Client: How do you grip a site made mostly of loops, where oily rings sit among charged side chains and exposed backbone? My target is a DUF4431 domain-containing protein from Betaproteobacteria.

Target sequence: MTIRMKLSKLLFFSLFCPAAHAADCLKYEPDTVALSGTLHRATFPGRPNFESIAEGDEAETGFYLTLRAAICTQGDGGPEREPHKDVREIELVLTPAQYATLRPQLGQQVQLRGQLFSSFTGHHHADVLLRVAQ

Starting minibinder, 93 residues: MDEELKELAKEVAEVIKEEYGIELVFKQIGKNLHADLNPEGTLVVALRREGDKLYLYVLVEDKEEGKHKLKKYEVSSKEEALEIIREAIEKYL

Predicted starting complex, target first:
Amino acid sequence: MTIRMKLSKLLFFSLFCPAAHAADCLKYEPDTVALSGTLHRATFPGRPNFESIAEGDEAETGFYLTLRAAICTQGDGGPEREPHKDVREIELVLTPAQYATLRPQLGQQVQLRGQLFSSFTGHHHADVLLRVAQ
Amino acid sequence: MDEELKELAKEVAEVIKEEYGIELVFKQIGKNLHADLNPEGTLVVALRREGDKLYLYVLVEDKEEGKHKLKKYEVSSKEEALEIIREAIEKYL
């Protein structure tokens, strides 16, 4: 009497899927996130054309966070919820009091908390912005 | 880019320039066309198509408090879009 070997067990070893890349992207507001990076000041062309300070556009200076590790964002593609990949620069939205608090930390590594949104005007000089929590 | 959406944006810009002297310069970001209604960029409109539906967004930024608000409107005509934009101009400008 011959015992038949079952071959079906070998078929169960075939596939391992890594975690989905997009499932780890950060959400926009109202979610609160914490981001770490180097705080710095930068200046960009403003109105009327948002193209060149040398050609007469206004200078717009703000604080920015250069992330230690790149992030991605997820969203529905609405005007303040555009998905972005490989984000390394974050524009900060600050009150006057927050500017005063952060100014001594320019050039330093910091951690900031707040809500993300995507750019929706020419006055925004990064694709993703952090409204820093009060 | 959606040619009907671009034509709507052009027609809206022409009317708003004629009525208010405001130069709406629509810039494409993703699938949306965005334009500032004021030089400070604290009042912004955006146009988007999703399937057969057209949407107008009004975004108002309060830079002193670091907040903004968004209202979404489904529109079926240039005249509906213009009425909403006129109301936003009258309210915030």

Consultant: Such a surface calls for both nonpolar packing and well-placed polar partners. Every structure and outcome here is computed rather than measured.

Client: Each candidate alters the working design, initially that minibinder. Does tyrosine in place of Arg48, with aspartate in place of His68, weaken or strengthen binding?

Consultant: It greatly weakens predicted binding, leaving no reliable pose. In the starting binder, Arg48 hydrogen-bonds to the target's Gly77 backbone, while His68 lies against its Phe117 and Phe120 and bonds to Arg131. Either replacement could be responsible.

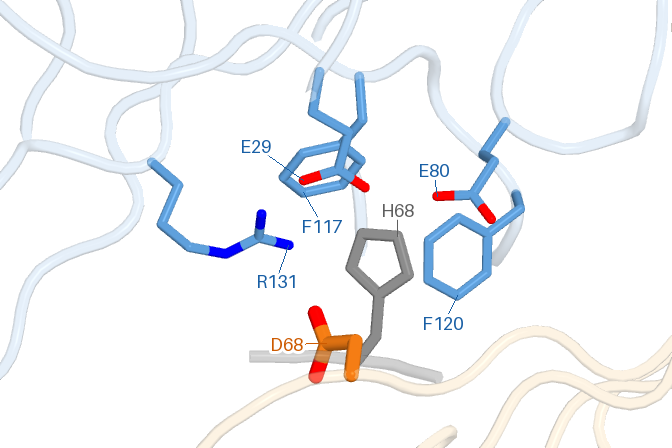
Aspartate in place of His68, overlaid on the earlier pose near target Glu80, Phe117, Phe120 and Arg131, with old side chains gray, new ones orange and target residues blue. Dashes in these pictures mark polar contacts in a single prediction; only those that persist from model to model count as bonds in the text.

Client: Does phenylalanine in place of both Leu59 and His68 make the binder stick better?

Consultant: No, predicted binding is worse. Phe59 keeps the leucine's contacts with target Pro79 and Phe120 and adds Glu80. Phe68 still meets Phe120, but loses Phe117 and cannot hydrogen-bond to Arg131. The paired rings may fit poorly together.

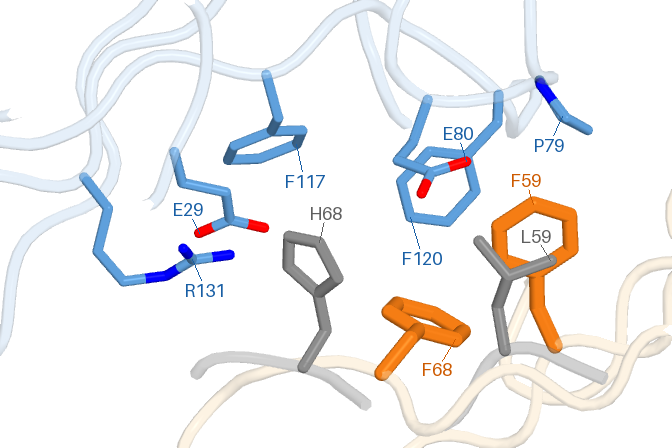
Phenylalanine in place of Leu59 and His68, near target Pro79, Glu80, Phe117, Phe120 and Arg131.

Client: How does binding shift, if at all, with methionine in place of Leu70?

Consultant: It hardly shifts in the prediction, so we keep leucine. The side chain trades target Pro79 for Glu80, apparently an even exchange.

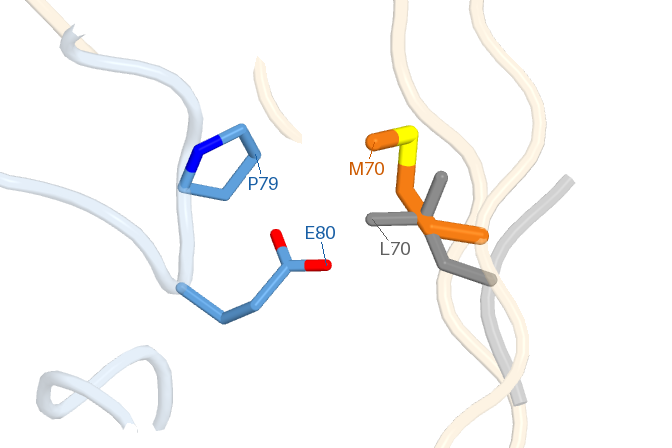
Methionine in place of Leu70, near target Pro79 and Glu80.

Client: Which direction does binding move with alanine in place of Arg48?

Consultant: Computed binding stays about flat, and arginine remains. Alanine loses the bond to target Gly77, and binder Leu59 and Leu70 release Pro79. In this pose, those contacts seem dispensable.

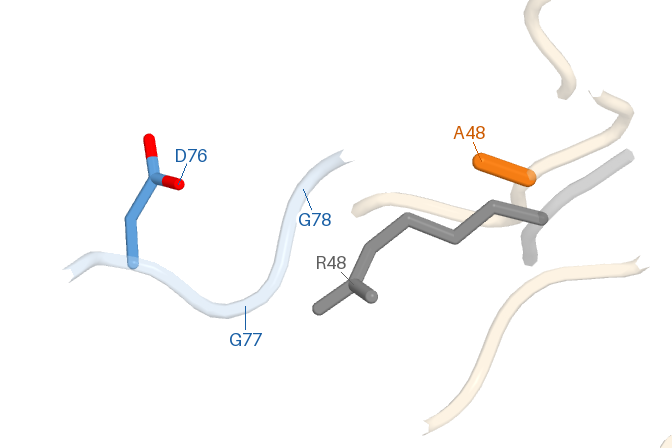
Alanine in place of Arg48, near target Asp76, Gly77 and Gly78.

Client: Were the binder to carry alanine in place of Gly66, how would it fare?

Consultant: Far better, by prediction, and this becomes the working design. The strand position keeps its backbone bond to target Arg131, while alanine, with its added methyl, nestles against Val93, Leu94 and Thr95, plausibly filling a gap.

The pose also shifts. Binder Lys27 reaches target Asn49 and forms a salt bridge with Glu51, and binder Ile29 meets Thr121. Meanwhile, binder Asn32 leaves Gly77 and His34 leaves Pro79. The benefit may owe much to this new seating.

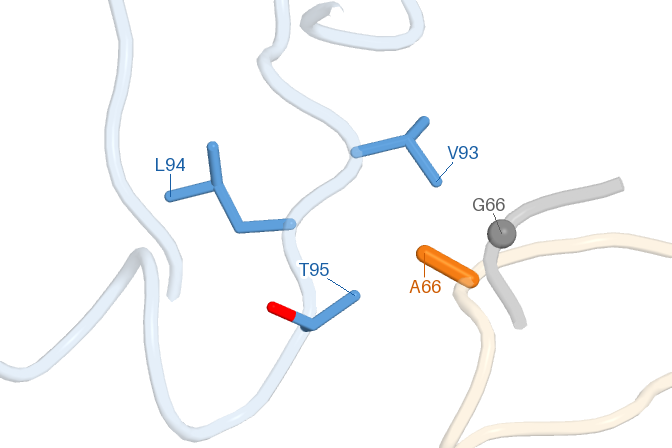
Alanine in place of Gly66, near target Val93, Leu94 and Thr95.

Client: Does alanine in place of Gly41, with isoleucine in place of Lys67, strengthen or weaken binding?

Consultant: It sharply weakens modelled binding. Ala41 rests on target His123, which glycine only grazed, and Ile67 loses the lysine's faint contact with Arg131. Perhaps more importantly, binder Ala66 comes off Val93, Leu94 and Thr95.

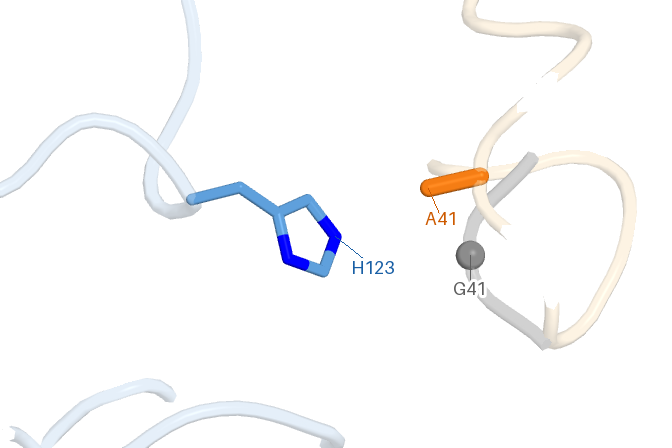
Alanine in place of Gly41, near target His123.

Client: Do valine in place of Ile29 and threonine in place of Leu70 improve binding?

Consultant: No, they make predicted binding worse. Valine loses the isoleucine's packing on target Thr121 and Gly122. Threonine hydrogen-bonds to Glu80 but gives up Phe120. The binder slides toward its starting contacts and Lys27 disengages, suggesting that the smaller side chains support the newer pose less well.

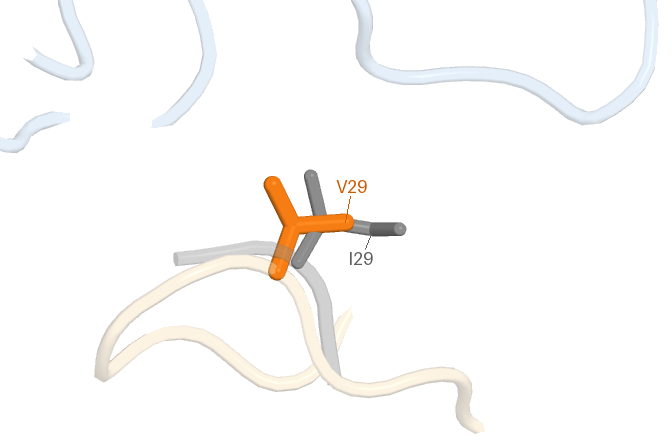
Valine in place of Ile29, with the old binder overlaid on the new pose and no target residue close enough to draw.

Client: How does binding shift with alanine in place of Arg48 now, alongside phenylalanine in place of Glu64?

Consultant: Steeply downward, in the prediction. Here Arg48 bonds to target Gly77, lies against Pro79 and forms a salt bridge with Glu82, and alanine does none of this. Phe64 settles on Pro96, which glutamate only brushed, but the pose moves and binder Lys27 loses its partners. Arginine may matter more in this seating, or the phenylalanine may be disruptive.

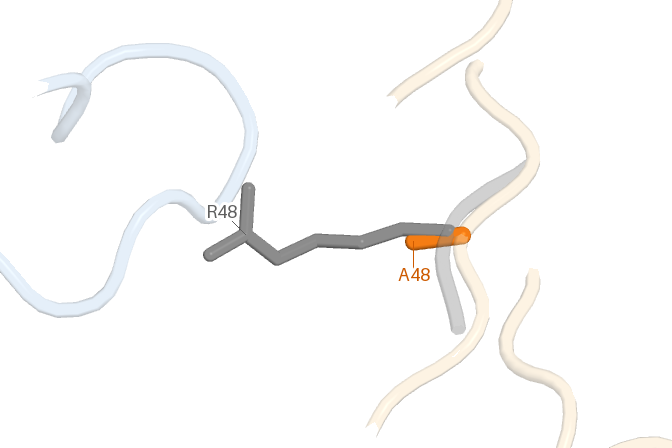
Alanine in place of Arg48, with the old binder overlaid on the new pose and no target residue near enough to show.

Client: Which way does binding move with asparagine in place of Val25 and phenylalanine in place of His34?

Consultant: Predicted binding moves upward, and both join the working design. Where valine scarcely reached, Asn25 hydrogen-bonds to target Asn49 and the Pro48 backbone. Phe34 keeps the histidine's contacts with Phe50 and Thr121 and packs against Gly122 instead of bonding to it. An amide suits exposed polar groups and an oily ring suits Phe50, so either could help.

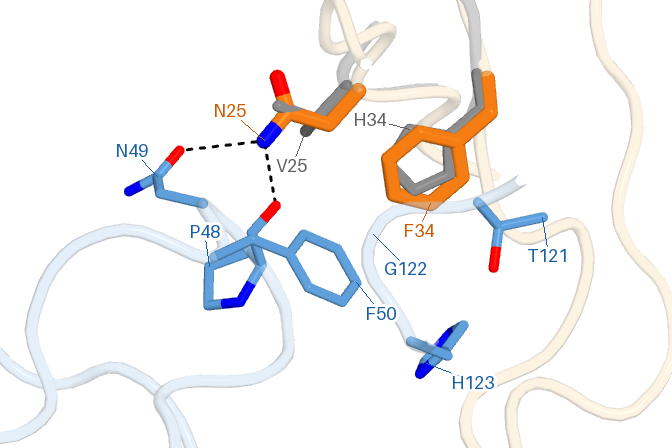
Phenylalanine in place of His34 and asparagine in place of Val25, near target Pro48, Asn49, Phe50, Thr121 and Gly122.

Client: How would tyrosine in place of Pro39, with methionine in place of Arg48, compare with the working design?

Consultant: Likely far worse, the predictions say. Tyr39 leans on target Arg47, which proline hardly touched, and bonds to His123 through its backbone. Uncharged methionine, however, loses the arginine's links to Gly77, Pro79 and Glu82. The pose shifts, pulling binder Lys27 and Ile29 from their partners.

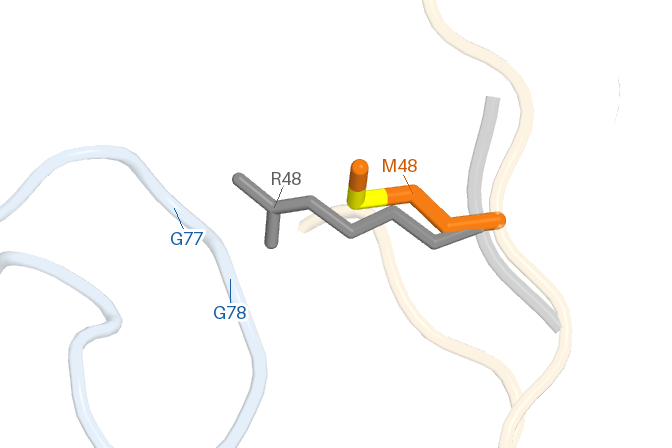
Methionine in place of Arg48, near target Gly77 and Gly78, with the old binder overlaid on the new pose.

Client: Do glutamine in place of Lys27 and valine in place of Asn32 weaken or strengthen binding?

Consultant: They weaken computed binding severely. Glutamine lacks the charge for target Glu51 and loses Asn49 too. Valine's side chain cannot repeat the asparagine's bond to the Phe120 backbone, and ends up against Gly78 as the binder shifts. These polar links probably help fix the pose.

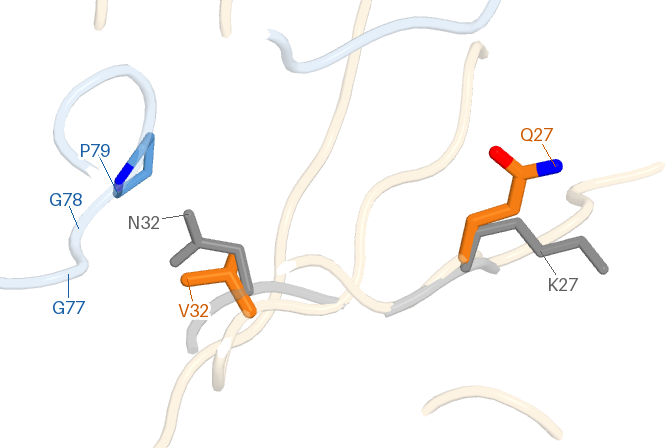
Valine in place of Asn32 and glutamine in place of Lys27, near target Gly77, Gly78 and Pro79, with the old binder overlaid on the new pose.

Client: Does proline in place of Phe34, with tyrosine in place of Asp36, make it stick better?

Consultant: No, predicted binding is much worse, and no dependable pose emerges. The changes remove the ring against target Phe50, Thr121 and Gly122, and the carboxylate that pairs with Arg47 and bonds to His123. Proline also lacks a backbone amide hydrogen and may distort the binder's strand.

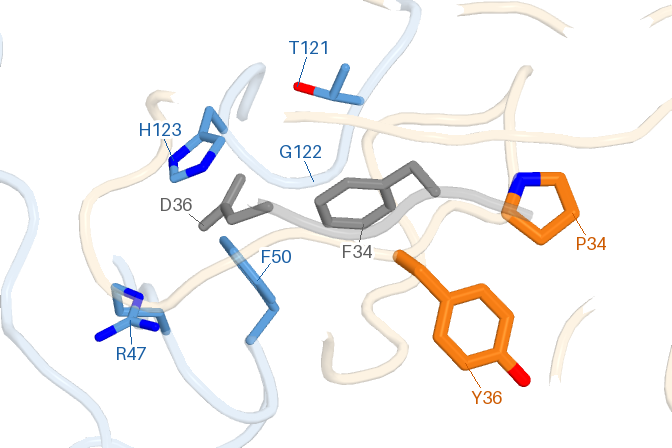
Proline in place of Phe34 and tyrosine in place of Asp36, overlaid on the earlier pose near target Arg47, Phe50, Thr121 and His123.

Client: How does binding shift with histidine in place of Ile29 and valine in place of Leu54?

Consultant: It shifts upward in the prediction, and both are carried forward. Histidine retains the isoleucine's packing on target Thr121 and Gly122, adds Phe120, and hydrogen-bonds to Ser119 and the Thr121 backbone. Position 54 has no lasting target contact either way, so the polar ring is the likelier contributor, though it is not tried alone.

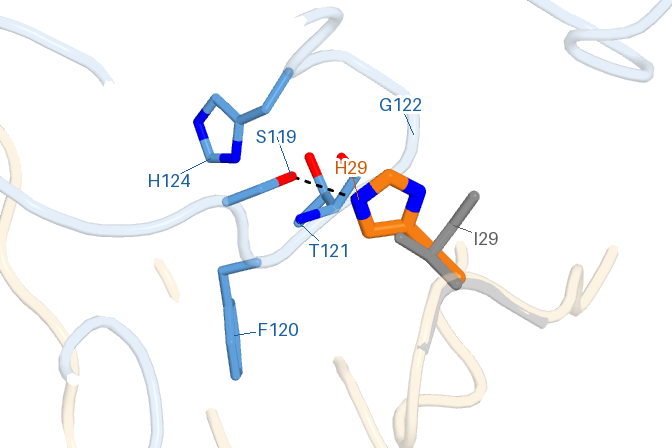
Histidine in place of Ile29, near target Ser119, Phe120, Thr121 and Gly122.

Client: Where does binding go with glutamate in place of Lys31 and tryptophan in place of Glu64?

Consultant: Far downward, as modelled. Reversing the charge at 31 removes a salt bridge to target Glu82 and may repel it. Trp64 gains packing on Pro96, but binder Ala66 loses Leu94 and Thr95, perhaps levered away by the large ring.

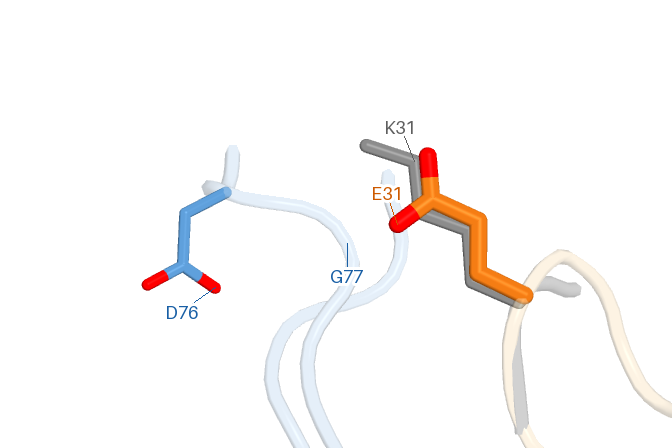
Glutamate in place of Lys31, near target Asp76 and Gly77, with the old binder overlaid on the new pose.

Client: How would the binder fare with glycine in place of Arg48 and tyrosine in place of Glu65?

Consultant: It is expected to fare far worse than the working design. Glycine abandons target Gly77, Pro79 and Glu82. Tyr65 finds Tyr99, whereas glutamate only skimmed Thr95, but it does so in a different pose, so the old interface is not simply extended.

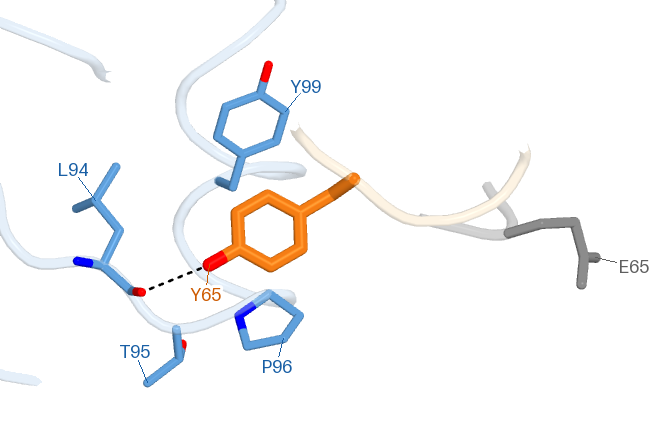
Tyrosine in place of Glu65, near target Thr95, Pro96 and Tyr99, with the old binder overlaid on the new pose.

Client: Does methionine in place of both His29 and Asp36 weaken or strengthen binding?

Consultant: It weakens predicted binding greatly. Met29 touches target Ser119 and Phe120 without the histidine's hydrogen bonds. Met36 exchanges polar links with Arg47 and His123 for packing on Phe50 and Thr121, and the pose slips. Oily contact seems a poor substitute for directional bonds here.

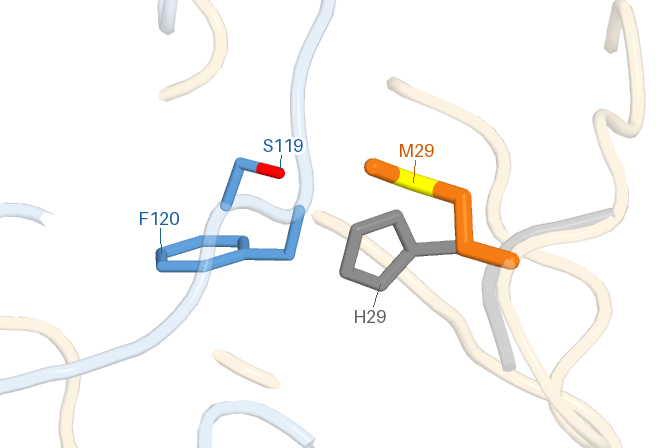
Methionine in place of His29, near target Ser119 and Phe120, with the old binder overlaid on the new pose.

Client: Does histidine in place of Arg48, with leucine in place of Glu64, improve binding?

Consultant: No, the prediction is far worse, with no trustworthy pose. Shorter and mostly neutral, histidine is unlikely to reproduce the arginine's salt bridge to target Glu82. Glu64 only brushed Thr95 and Pro96, so its contacts reveal little about the leucine's role.

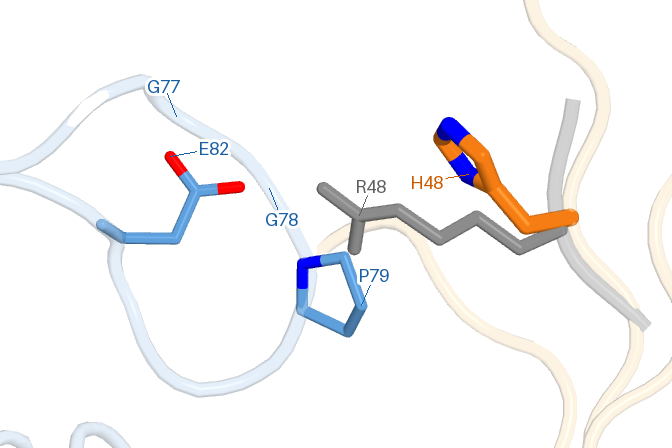
Histidine in place of Arg48, overlaid on the earlier pose near target Gly77, Pro79 and Glu82.

Client: How does binding shift with tyrosine in place of Asn25 and serine in place of His68?

Consultant: Predicted binding barely shifts, and the working design stands. Tyrosine loses the bond to target Pro48. Serine gives up bonds to Glu80 and Arg131 and packing on Glu80 and Phe117. The contacts do not explain this tolerance, but neither original side chain appears essential.

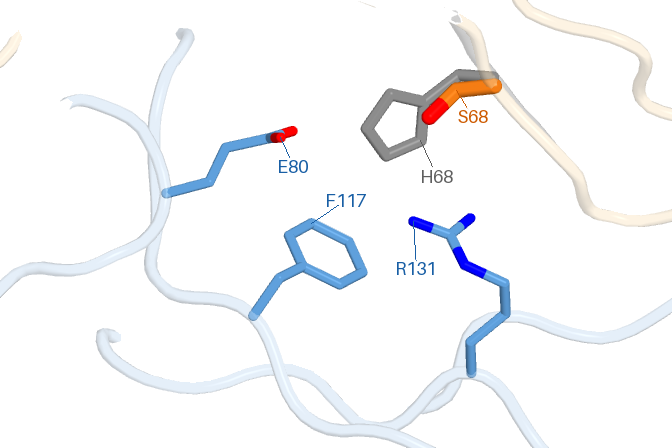
Serine in place of His68, near target Glu80, Phe117 and Arg131.

Client: Which direction does binding move with phenylalanine in place of both Lys31 and Leu70?

Consultant: Sharply downward, by prediction. Phe31 keeps only a backbone bond to target Glu82, where lysine made a salt bridge. Phe70 just grazes Glu80, whereas leucine fitted against Pro79, Glu80 and Phe120. The pose shifts and binder His29 loses part of its hold. Lost charge, added bulk or both may be responsible.

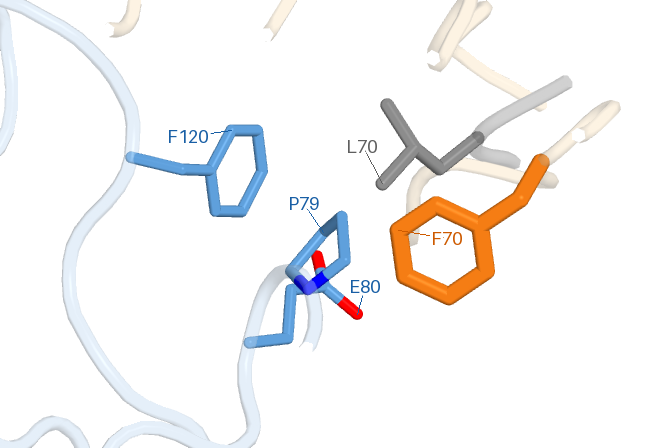
Phenylalanine in place of Leu70, near target Pro79, Glu80 and Phe120.

Client: Which design comes out best overall?

Consultant: The one carrying Asn25, His29, Phe34, Val54 and Ala66. It is predicted to bind far better than the starting minibinder, with a confidently modelled interface.

Final sequence: MDEELKELAKEVAEVIKEEYGIELNFKQHGKNLFADLNPEGTLVVALRREGDKVYLYVLVEDKEEAKHKLKKYEVSSKEEALEIIREAIEKYL

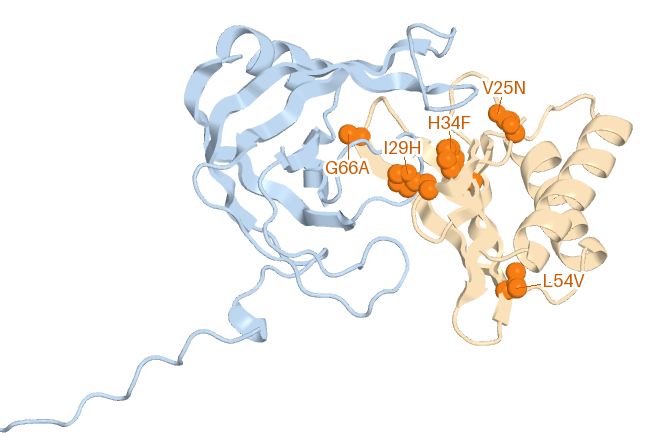
The final complex, with the target pale blue, the binder pale orange and side chains that differ from the start as orange spheres.

Client: So what does this target want from a binder?

Consultant: The predictions favor a small methyl at binder position 66, against target Val93, Leu94 and Thr95, the only gain traced to a single replacement. They also favor a hydrogen-bonding ring at 29 for the target's Ser119 to Gly122 loop, and an aromatic at 34 beside its Phe50. Binder Ala46, Tyr57, Leu59 and Leu70 supply packing around the target's Phe120.

Around that core, the favored designs match charges: binder Lys27 with target Glu51, Lys31 and Arg48 with Glu82, and Asp36 with Arg47. Binder Asn32 bonds to the target's Phe120 backbone. Positions 25 and 68 look more forgiving, and Arg48 is dispensable in the starting pose.

The predictions argue against removing those charges from the final pose, putting proline in the strand at 34, or adding bulky oily groups at 64 and 65. These warnings come from paired replacements, so individual blame is uncertain. Above all, a new contact is not favored when it costs the seating that brings Lys27 to the target's Asn49 and Glu51.